# Editing a minibinder against archaeal translation initiation factor 6

The target was archaeal translation initiation factor 6.

Target sequence: MNKTKKTEDNDHMRFADFQGDPNIGLFGIVTEKYTVLPEAGIDVSFLVKTVAYTTIAGTKLCGLFLAGNSHGLIVPETITEREMHALKNALKGVNILKLKSKYTAIGNLILCNDKGAVISPLLRASAEEIAECLNVKVSIGNMLDLDIIGAMGVATKKGFLLDMYVGEVEFKFVKDALGVDGDIGTVNFGSEFVKSGILANSKGILIGNATTGPETARIDEALGFI

Starting binder sequence: MSEEDLDELAEFFAEILLRLLGKKKEAEKFVDWLEEMGKDELRSQLLYLGGIGGSSPRYRRLIRAVANDEEKLKELARRIRRFIEEEE

Backbone model:
């Protein structure tokens, strides 16, 4: 008998926190090829092997300040040289763009995968540079009259999850831009800012440990695992 | 919105930032970032921070009320800094 009362961990899904905080997506990013985290403490080995460890803009908030896919990584102008050096040393073959913009919370402003990107209207002037770095077509838009589209979604090459209040028009816009289907939902016991609780790629999902069973099932389906 | 409501909301955000960043110096850097934002970005980021910080229905209502008033948004950011600097 190999089944136990603790069958919550799947081959592709695990629960986590960062130093007690279930908002794991605030502290890191995961792509198909690499992760950036401020320090060890979240086990991402089932998702990717390549991990860059660094602060960004002097903070542990890597998920707030970074956006990327397997082709490229967008970093804020406020990145330090030590932080940039750490990224370049760990992330061989990844385009790194230091974005010349006053808008530094880049992770909240870009929703992307390896097929496409949606960027906030706040980053319109940078659209061409972002498209070149991420090696995808860029679409510009917001959702629910909020400029933080990157906080309102998480996407992989298998699917996406968006803020539960997103309507049909906005949903189709994201579906067309990212080239994958998805769903709407919440994370961490009702949060509509779904990126804050999810680190995922096509191999698996790391979910904030405040997330409920119904939320987990929705996330699993939206990201294309069931 | 009363001055007391604005102070209460500022204290709430200061506590969120101190909890998330762990150090006063890093929270002050984050407030530098908030104070440099334009109205639309600041509105969106404060709604985000309130959401992930576990805001009550009352605090969500207060955040929404501030979010529609540029002068109150900027004043909120200044008050957040004050509460962070007063924490020892």
């Amino acid at each position: 008998m190999n089944k136990t009362k603790k069958t919550e961990d799947n081959d592709h899904m695990r629960f986590a926190d960062f130093q007690g905080d279930p908002n794991i997506g605030l502290f890191g990013i995961v792509t198909e090829k690499y992760t950036v985290l401020p320090e060890a403490g979240i086990d991402v080995s089932f998702l990717v092997k390549t991990v860059a460890y660094t602060t960004i803009a002097g903070t542990k908030l890597c998920g707030l300040f970074l956006a990327g896919n397997s082709h490229g990584l967008i970093v804020p102008e406020t990145i330090t040289e030590r932080e940039m050096h750490a990224l370049k040393n760990a992330l061989k073959g990844v385009n790194i763009l230091k974005l010349k913009s006053k808008y530094t919370a880049i992770g909240n402003l870009i929703l992307c995968n390896d097929k496409g990107a949606v960027i906030s209207p706040l980053l319109r002037a940078s659209a061409e540079e972002i498209a070149e770095c991420l090696n995808v077509k860029v679409s510009i838009g917001n959702m629910l009259d909020l400029d933080i589209i990157g906080a309102m979604g998480v996407a992989t090459k298998k699917g996406f999850l968006l803020d539960m209040y997103v309507g049909e028009v906005e949903f189709k816009f994201v579906k067309d831009a990212l080239g994958v289907d998805g769903d709407i939902g919440t994370v961490n016991f009702g949060s509509e800012f779904v990126k804050s609780g999810i680190l995922a790629n096509s191999k698996g999902i790391l979910i904030g440990n405040a997330t409920t069973g119904p939320e987990t099932a929705r996330i699993d389906e939206a990201l294309g695992f069931i | 919105m009363s001055e007391e409501d604005l102070d209460e909301l500022a204290e709430f955000f200061a506590e969120i930032l101190l909890r998330l960043l762990g150090k006063k110096k890093e929270a002050e850097k984050f407030v530098d970032w908030l104070e440099e934002m334009g109205k639309d970005e600041l509105r969106s980021q404060l709604l985000y921070l309130g959401g992930i910080g576990g805001s009550s229905p009352r605090y969500r209502r207060l955040i929404r009320a501030v979010a529609n008033d540029e002068e109150k948004l900027k004043e909120l950011a200044r008050r957040i800094r004050r509460f962070i600097e007063e924490e020892e």

All structures and binding effects described here were computed, and none was measured.

## R43K

The R43K variant, edited in binder helix 3, was predicted to bind about as well as the starting design, which served as the first baseline. Arg43 had hydrogen-bonded to the backbone of target Asp145, whereas lysine only grazed target Asp145 and Leu146. That bond therefore seemed dispensable, at least while the positive charge remained. The edit was not kept.

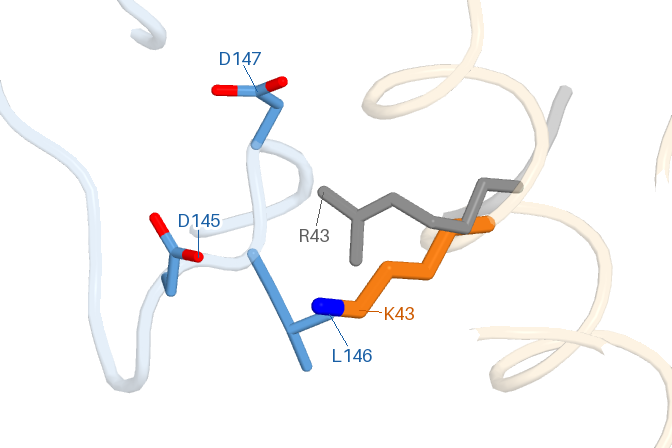
R43K beside target Asp145, Leu146 and Asp147, with the old side chain in gray, the new one in orange and target residues in blue. Only one of the repeated predictions is pictured each time, with dashes for its possible hydrogen bonds; the description keeps to bonds found in a majority of the models.

## Y48Q

Y48Q, in helix 3, left the binder's predicted hold looser than the baseline's. Tyr48 had lain against target Leu26, Asn108, Ile148, Ala151 and Phe193. Glutamine hydrogen-bonded to Asn108 and retained much of the packing, but lost Leu26, while binder Ile52 gained contact with target Ser196. A slimmer, polar side chain probably filled this largely hydrophobic site less well than an aromatic ring. Tyr48 stayed.

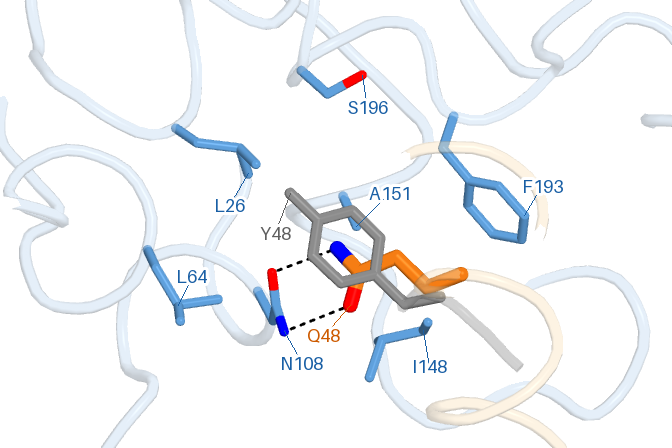
Y48Q among target Leu26, Asn108, Ile148, Ala151 and Phe193.

## D40H

No effect on affinity was expected from D40H. Aspartate and histidine alike made only glancing contact with target Asp147 from helix 3, which suggested that the negative charge mattered little in this setting. The baseline was unchanged.

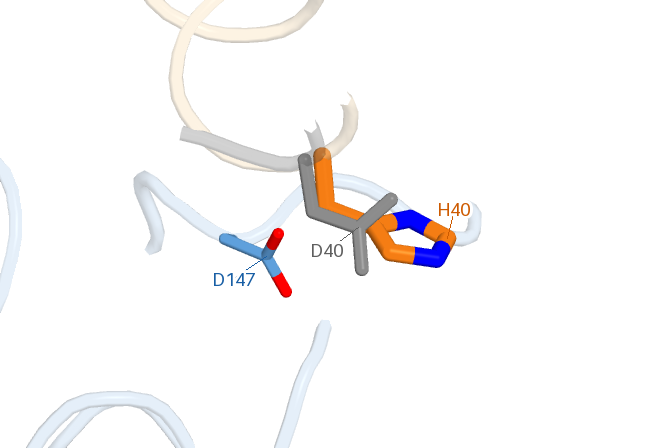
D40H next to target Asp147.

## E26L

The E26L variant was predicted to bind worse than the baseline and was discarded. In helix 2, Glu26 had brushed target Gly58 and Thr59, and leucine touched target Gly58 and Lys60 just as lightly. These marginal contacts did not explain the loss.

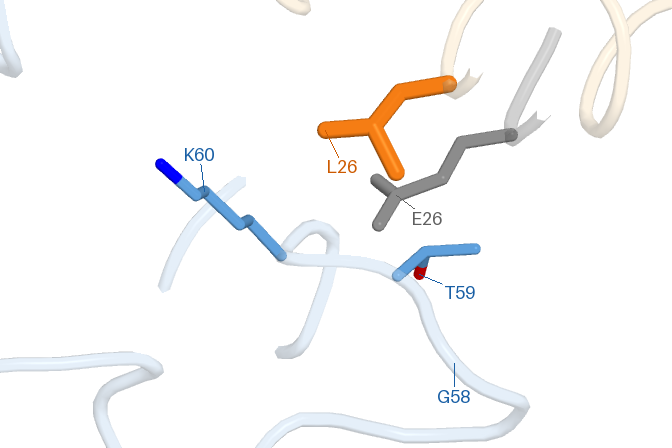
E26L near target Gly58, Thr59 and Lys60.

## K29L/E41W/Y48L

K29L/E41W/Y48L left the modelled hold far looser, and none of the edits was retained. Lys29, in helix 2, had made no lasting contact with the target. In helix 3, Glu41 had rested against target Tyr103 and Leu122, and Tyr48 had occupied the site around target Ile148 and Phe193. The edited binder could not be placed reliably. Losing the tyrosine ring was a plausible cause, given Y48Q, but this design did not isolate it.

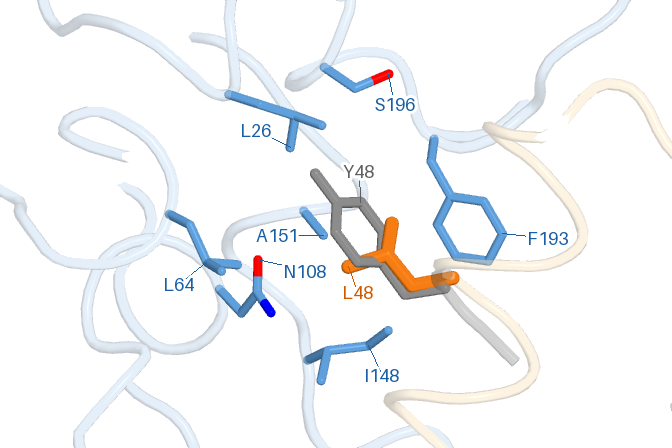
Y48L among target Leu26, Asn108, Ile148, Ala151 and Phe193.

## L20S

The computed effect of L20S on affinity was detrimental. From helix 1, Leu20 had packed against target Leu26, whereas serine formed a hydrogen bond to target Asp21. The new bond apparently failed to repay the lost hydrophobic contact, perhaps because polar groups must give up water to pair with each other. The baseline kept its leucine.

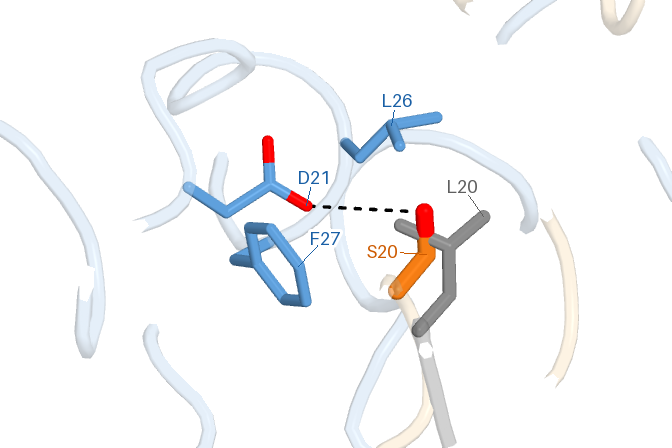
L20S with target Asp21, Leu26 and Phe27.

## E41R

The E41R variant was predicted to bind far worse and was rejected. Glu41 had extended from helix 3 to target Tyr103 and Leu122, but with arginine no dependable bound arrangement emerged. The reversed charge, the longer side chain or both may have been responsible, although there were no new contacts to interpret.

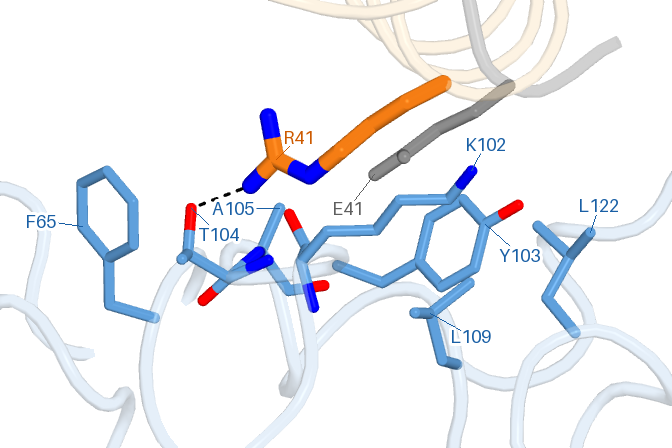
E41R facing target Lys102, Tyr103, Thr104, Ala105 and Leu122.

## R19I

R19I loosened the predicted hold relative to the baseline. Arg19, in helix 1, had formed a salt bridge with target Asp21, while the shorter, uncharged isoleucine found no stable partner. Loss of the charge pair was the likeliest explanation, and Arg19 was retained.

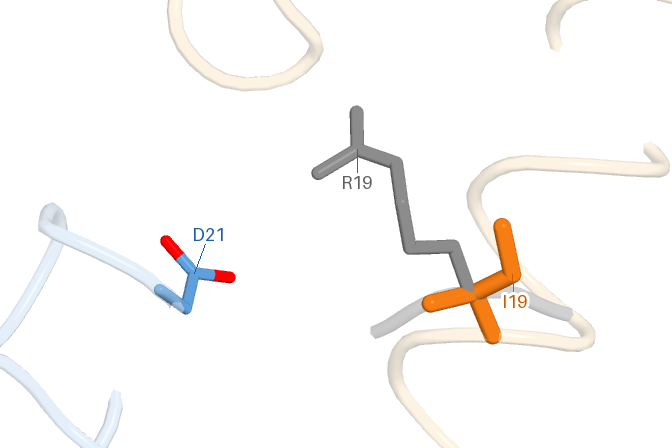
R19I opposite target Asp21.

## E41I/L47V/Y48I

The expected effect of E41I/L47V/Y48I on affinity was strongly detrimental, so the baseline stood. All three edits put β-branched residues into helix 3. Before them, binder Glu41 had met target Tyr103 and Leu122, binder Leu47 had skimmed target Leu146 and Phe193, and binder Tyr48 had packed broadly nearby. Afterwards the binder's position was uncertain. Reduced packing and a less stable helix were both possible causes, and no single edit could be blamed.

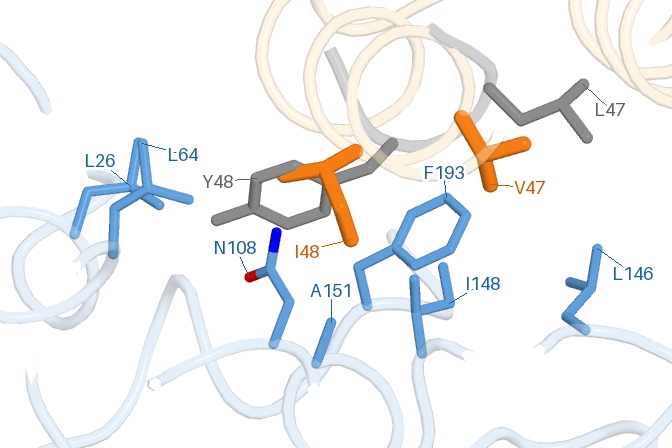
Y48I and L47V with target Leu26, Asn108, Leu146, Ile148 and Phe193.

## E41W

The E41W variant bound about as well as the baseline in the prediction and was not adopted. Tryptophan preserved the helix 3 contacts with target Tyr103 and Leu122 and added target Ala105 and Leu109. Binder Met37 also settled against target Lys102 and Tyr103, but binder Ser44 lost its hydrogen bond to the backbone of target Asp147. Gains and losses may have cancelled. Since bulk was tolerated here, charge became the likelier problem in E41R, and tryptophan alone could not account for the result of K29L/E41W/Y48L.

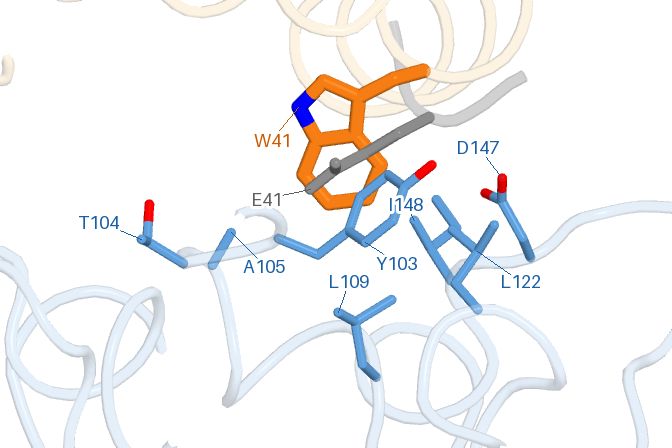
E41W among target Tyr103, Ala105, Leu109 and Leu122.

## Y48R

Y48R left the computed hold far looser and was set aside. Tyrosine had joined helix 3 to target Leu26, Asn108, Ile148, Ala151 and Phe193, whereas the arginine variant had no well-defined placement. Burying a charge among these mostly nonpolar residues was probably costlier than accommodating the neutral glutamine tried earlier.

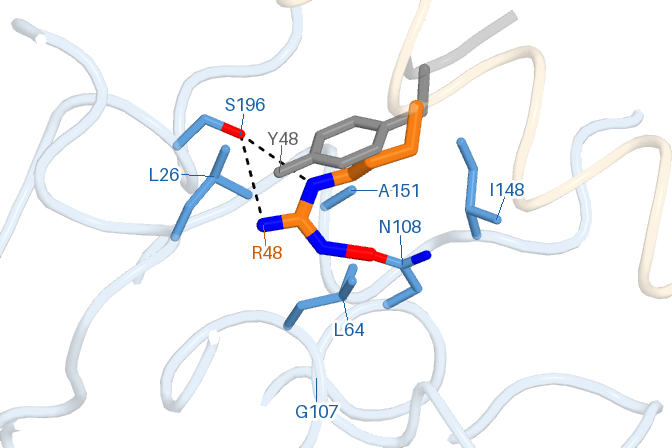
Y48R among target Leu26, Leu64, Asn108, Ile148 and Ala151.

## E26R/K29Y/E41K

E26R/K29Y/E41K had a severely detrimental effect on predicted affinity and was not carried forward. In helix 2, Glu26 had only grazed target Gly58 and Thr59, and binder Lys29 had lacked a steady partner. In helix 3, Glu41 had contacted target Tyr103 and Leu122. No trustworthy complex was obtained after editing. A positive charge at position 41 echoed E41R, although the helix 2 edits could also have contributed.

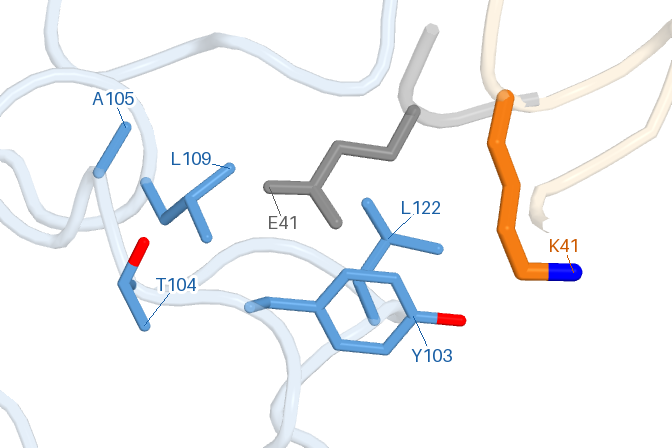
E41K beside target Tyr103, Thr104, Ala105, Leu109 and Leu122.

## L47I

The L47I variant was predicted to bind better and became the new baseline. Leu47, in helix 3, had scarcely reached target Leu146 and Phe193, whereas isoleucine packed against Leu146. The two side chains are equal in size and similarly hydrophobic, so the gain probably came from shape, with a branch nearer the backbone fitting this target loop more closely.

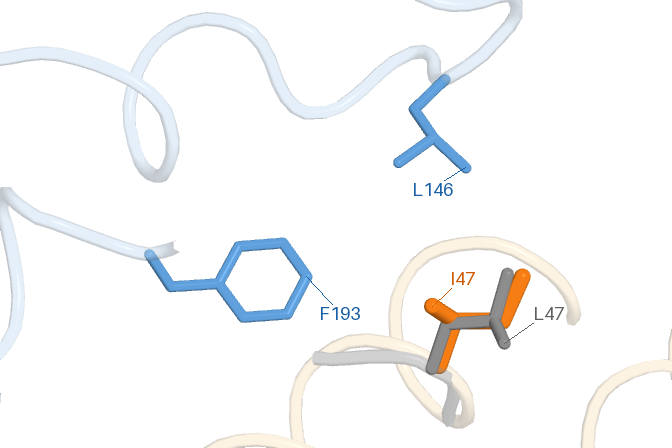
L47I with target Leu146 and Phe193.

## E41R/Q45R/I52Y

E41R/Q45R/I52Y, all in helix 3, left the predicted hold far looser than that of the L47I baseline. Besides the packing of binder Glu41, the baseline had a hydrogen bond from binder Gln45 to target Asn108. Binder Ile52 had lain against target Leu26 and Phe193, its backbone hydrogen-bonded to target Asn23. The variant could not be positioned with confidence and was dropped. E41R alone had been very damaging, so little could be inferred about the other edits.

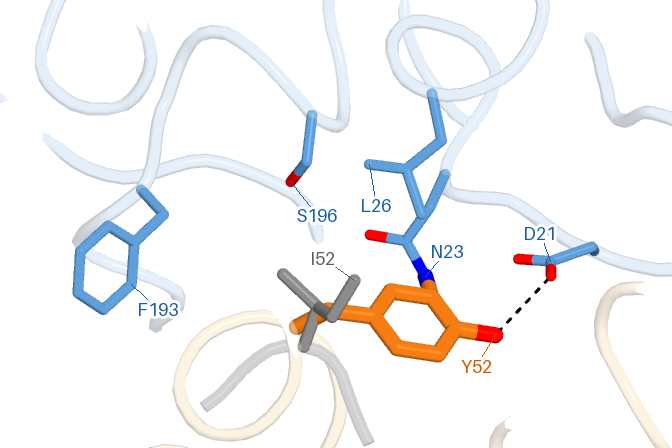
I52Y near target Asp21, Asn23, Leu26, Phe193 and Ser196.

## S44T

The modelled effect of S44T on affinity was unfavorable. Ser44, in helix 3, had packed against target Ile148 and hydrogen-bonded to the backbone of target Asp147. Threonine kept the packing but lost the bond, possibly because its extra methyl group turned the hydroxyl away. Serine remained in the baseline.

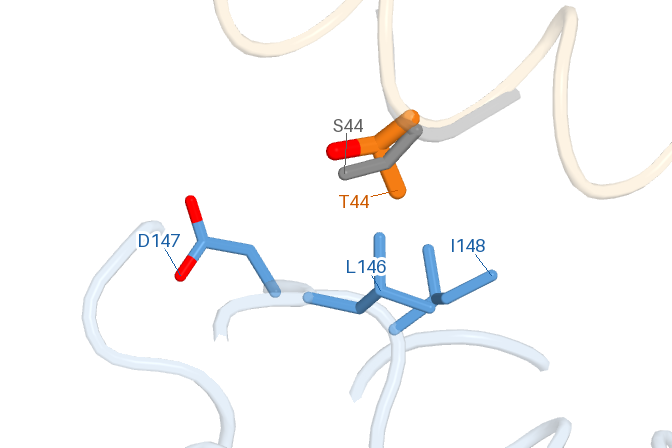
S44T alongside target Leu146, Asp147 and Ile148.

## L20I/M37L/Q45L

The L20I/M37L/Q45L variant was predicted to bind better, and all three edits joined L47I in the baseline. In helix 1, Ile20 contacted target Leu26 as leucine had. Binder loop residue 37 had no persistent target contact before or after. In helix 3, Leu45 exchanged glutamine's hydrogen bond to target Asn108 for a light touch on target Leu64.

Elsewhere, binder Tyr48 gained target Ser196, binder Glu41 lost target Leu122, and binder Ser44 lost both its bond to target Asp147 and its packing against target Ile148. These changes did not readily explain the improvement, and no edit could be credited individually.

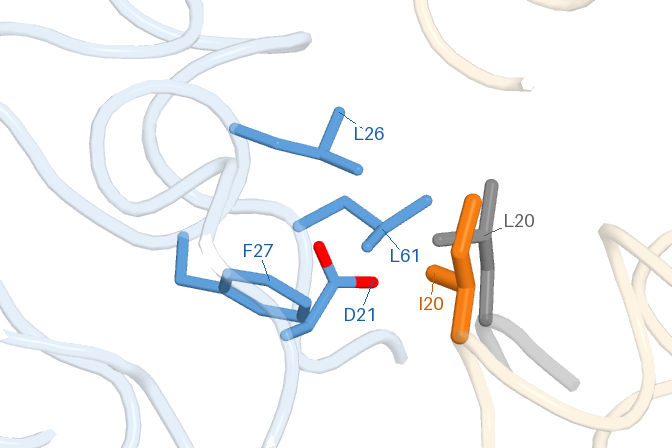
L20I with target Asp21, Leu26, Phe27 and Leu61.

## G38P

G38P tightened the predicted hold relative to the baseline and was kept. Gly38, in the loop before helix 3, had made no sustained contact, whereas proline lay against target Lys102 and Tyr103. Binder Asp40 also gained packing and a hydrogen bond with target Tyr103, and binder Trp33 reached target Leu64. The proline ring probably supplied a nonpolar surface while stiffening the loop in a way that positioned its neighbors.

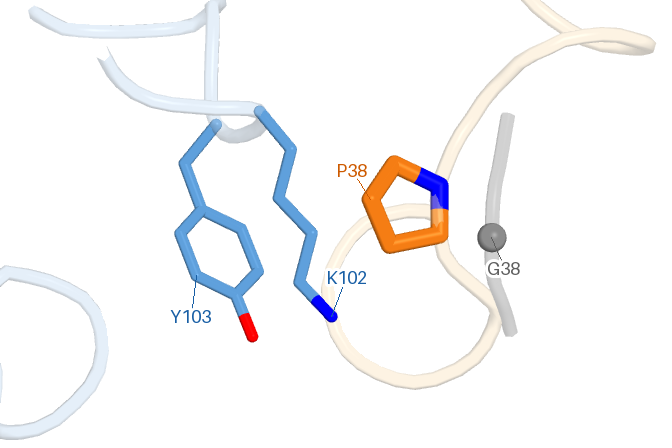
G38P beside target Lys102 and Tyr103.

## L20I/M37L/G38P/Q45L/L47I

The best design overall combined L20I/M37L/G38P/Q45L/L47I. It was predicted to bind far better than the starting design, and its interface was modelled with confidence.

Final binder sequence: MSEEDLDELAEFFAEILLRILGKKKEAEKFVDWLEELPKDELRSLLIYLGGIGGSSPRYRRLIRAVANDEEKLKELARRIRRFIEEEE

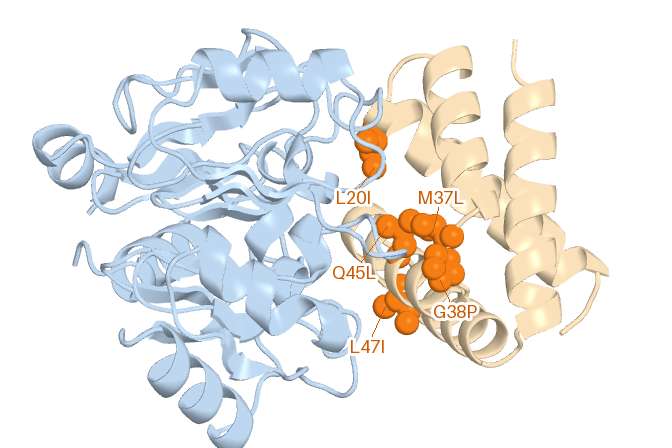
The whole final complex, with the target in pale blue, the binder in pale orange and the side chains that differ from the start as orange spheres.

## What the predictions favored

The predictions favored a largely hydrophobic interface centered on binder helix 3. Tyrosine at position 48 covered target Leu26, Asn108, Ile148, Ala151, Phe193 and Ser196, and every design that replaced it fared worse. Aliphatic residues surrounded it, with binder Ile47 on target Leu146, binder Leu45 on target Leu64 and binder Ile52 on target Phe193. From helices 1 and 2, Ile20, Leu21, Phe30 and Trp33 extended this surface across target Leu26, Phe27, Leu61, Leu64 and Phe65, although only position 20 among them was varied. Proline was preferred over glycine at binder position 38, against target Lys102 and Tyr103.

Polar contacts completed the final interface. Binder Trp33 hydrogen-bonded to target Thr104, binder Asp40 to target Tyr103, and binder Glu41 to the backbone of target Thr104 and Ala105. Binder Arg43 and Arg60 formed salt bridges with target Asp147 and Glu192, respectively. The predictions also favored keeping binder Arg19, Glu26 and Ser44 over the replacements tried, even though these were not among the final contacts.

The changes most clearly disfavored were arginine at binder position 41 or 48, probably for its positive charge, followed by smaller polar residues at 20 or 48, whose new hydrogen bonds did not appear to make up for lost packing.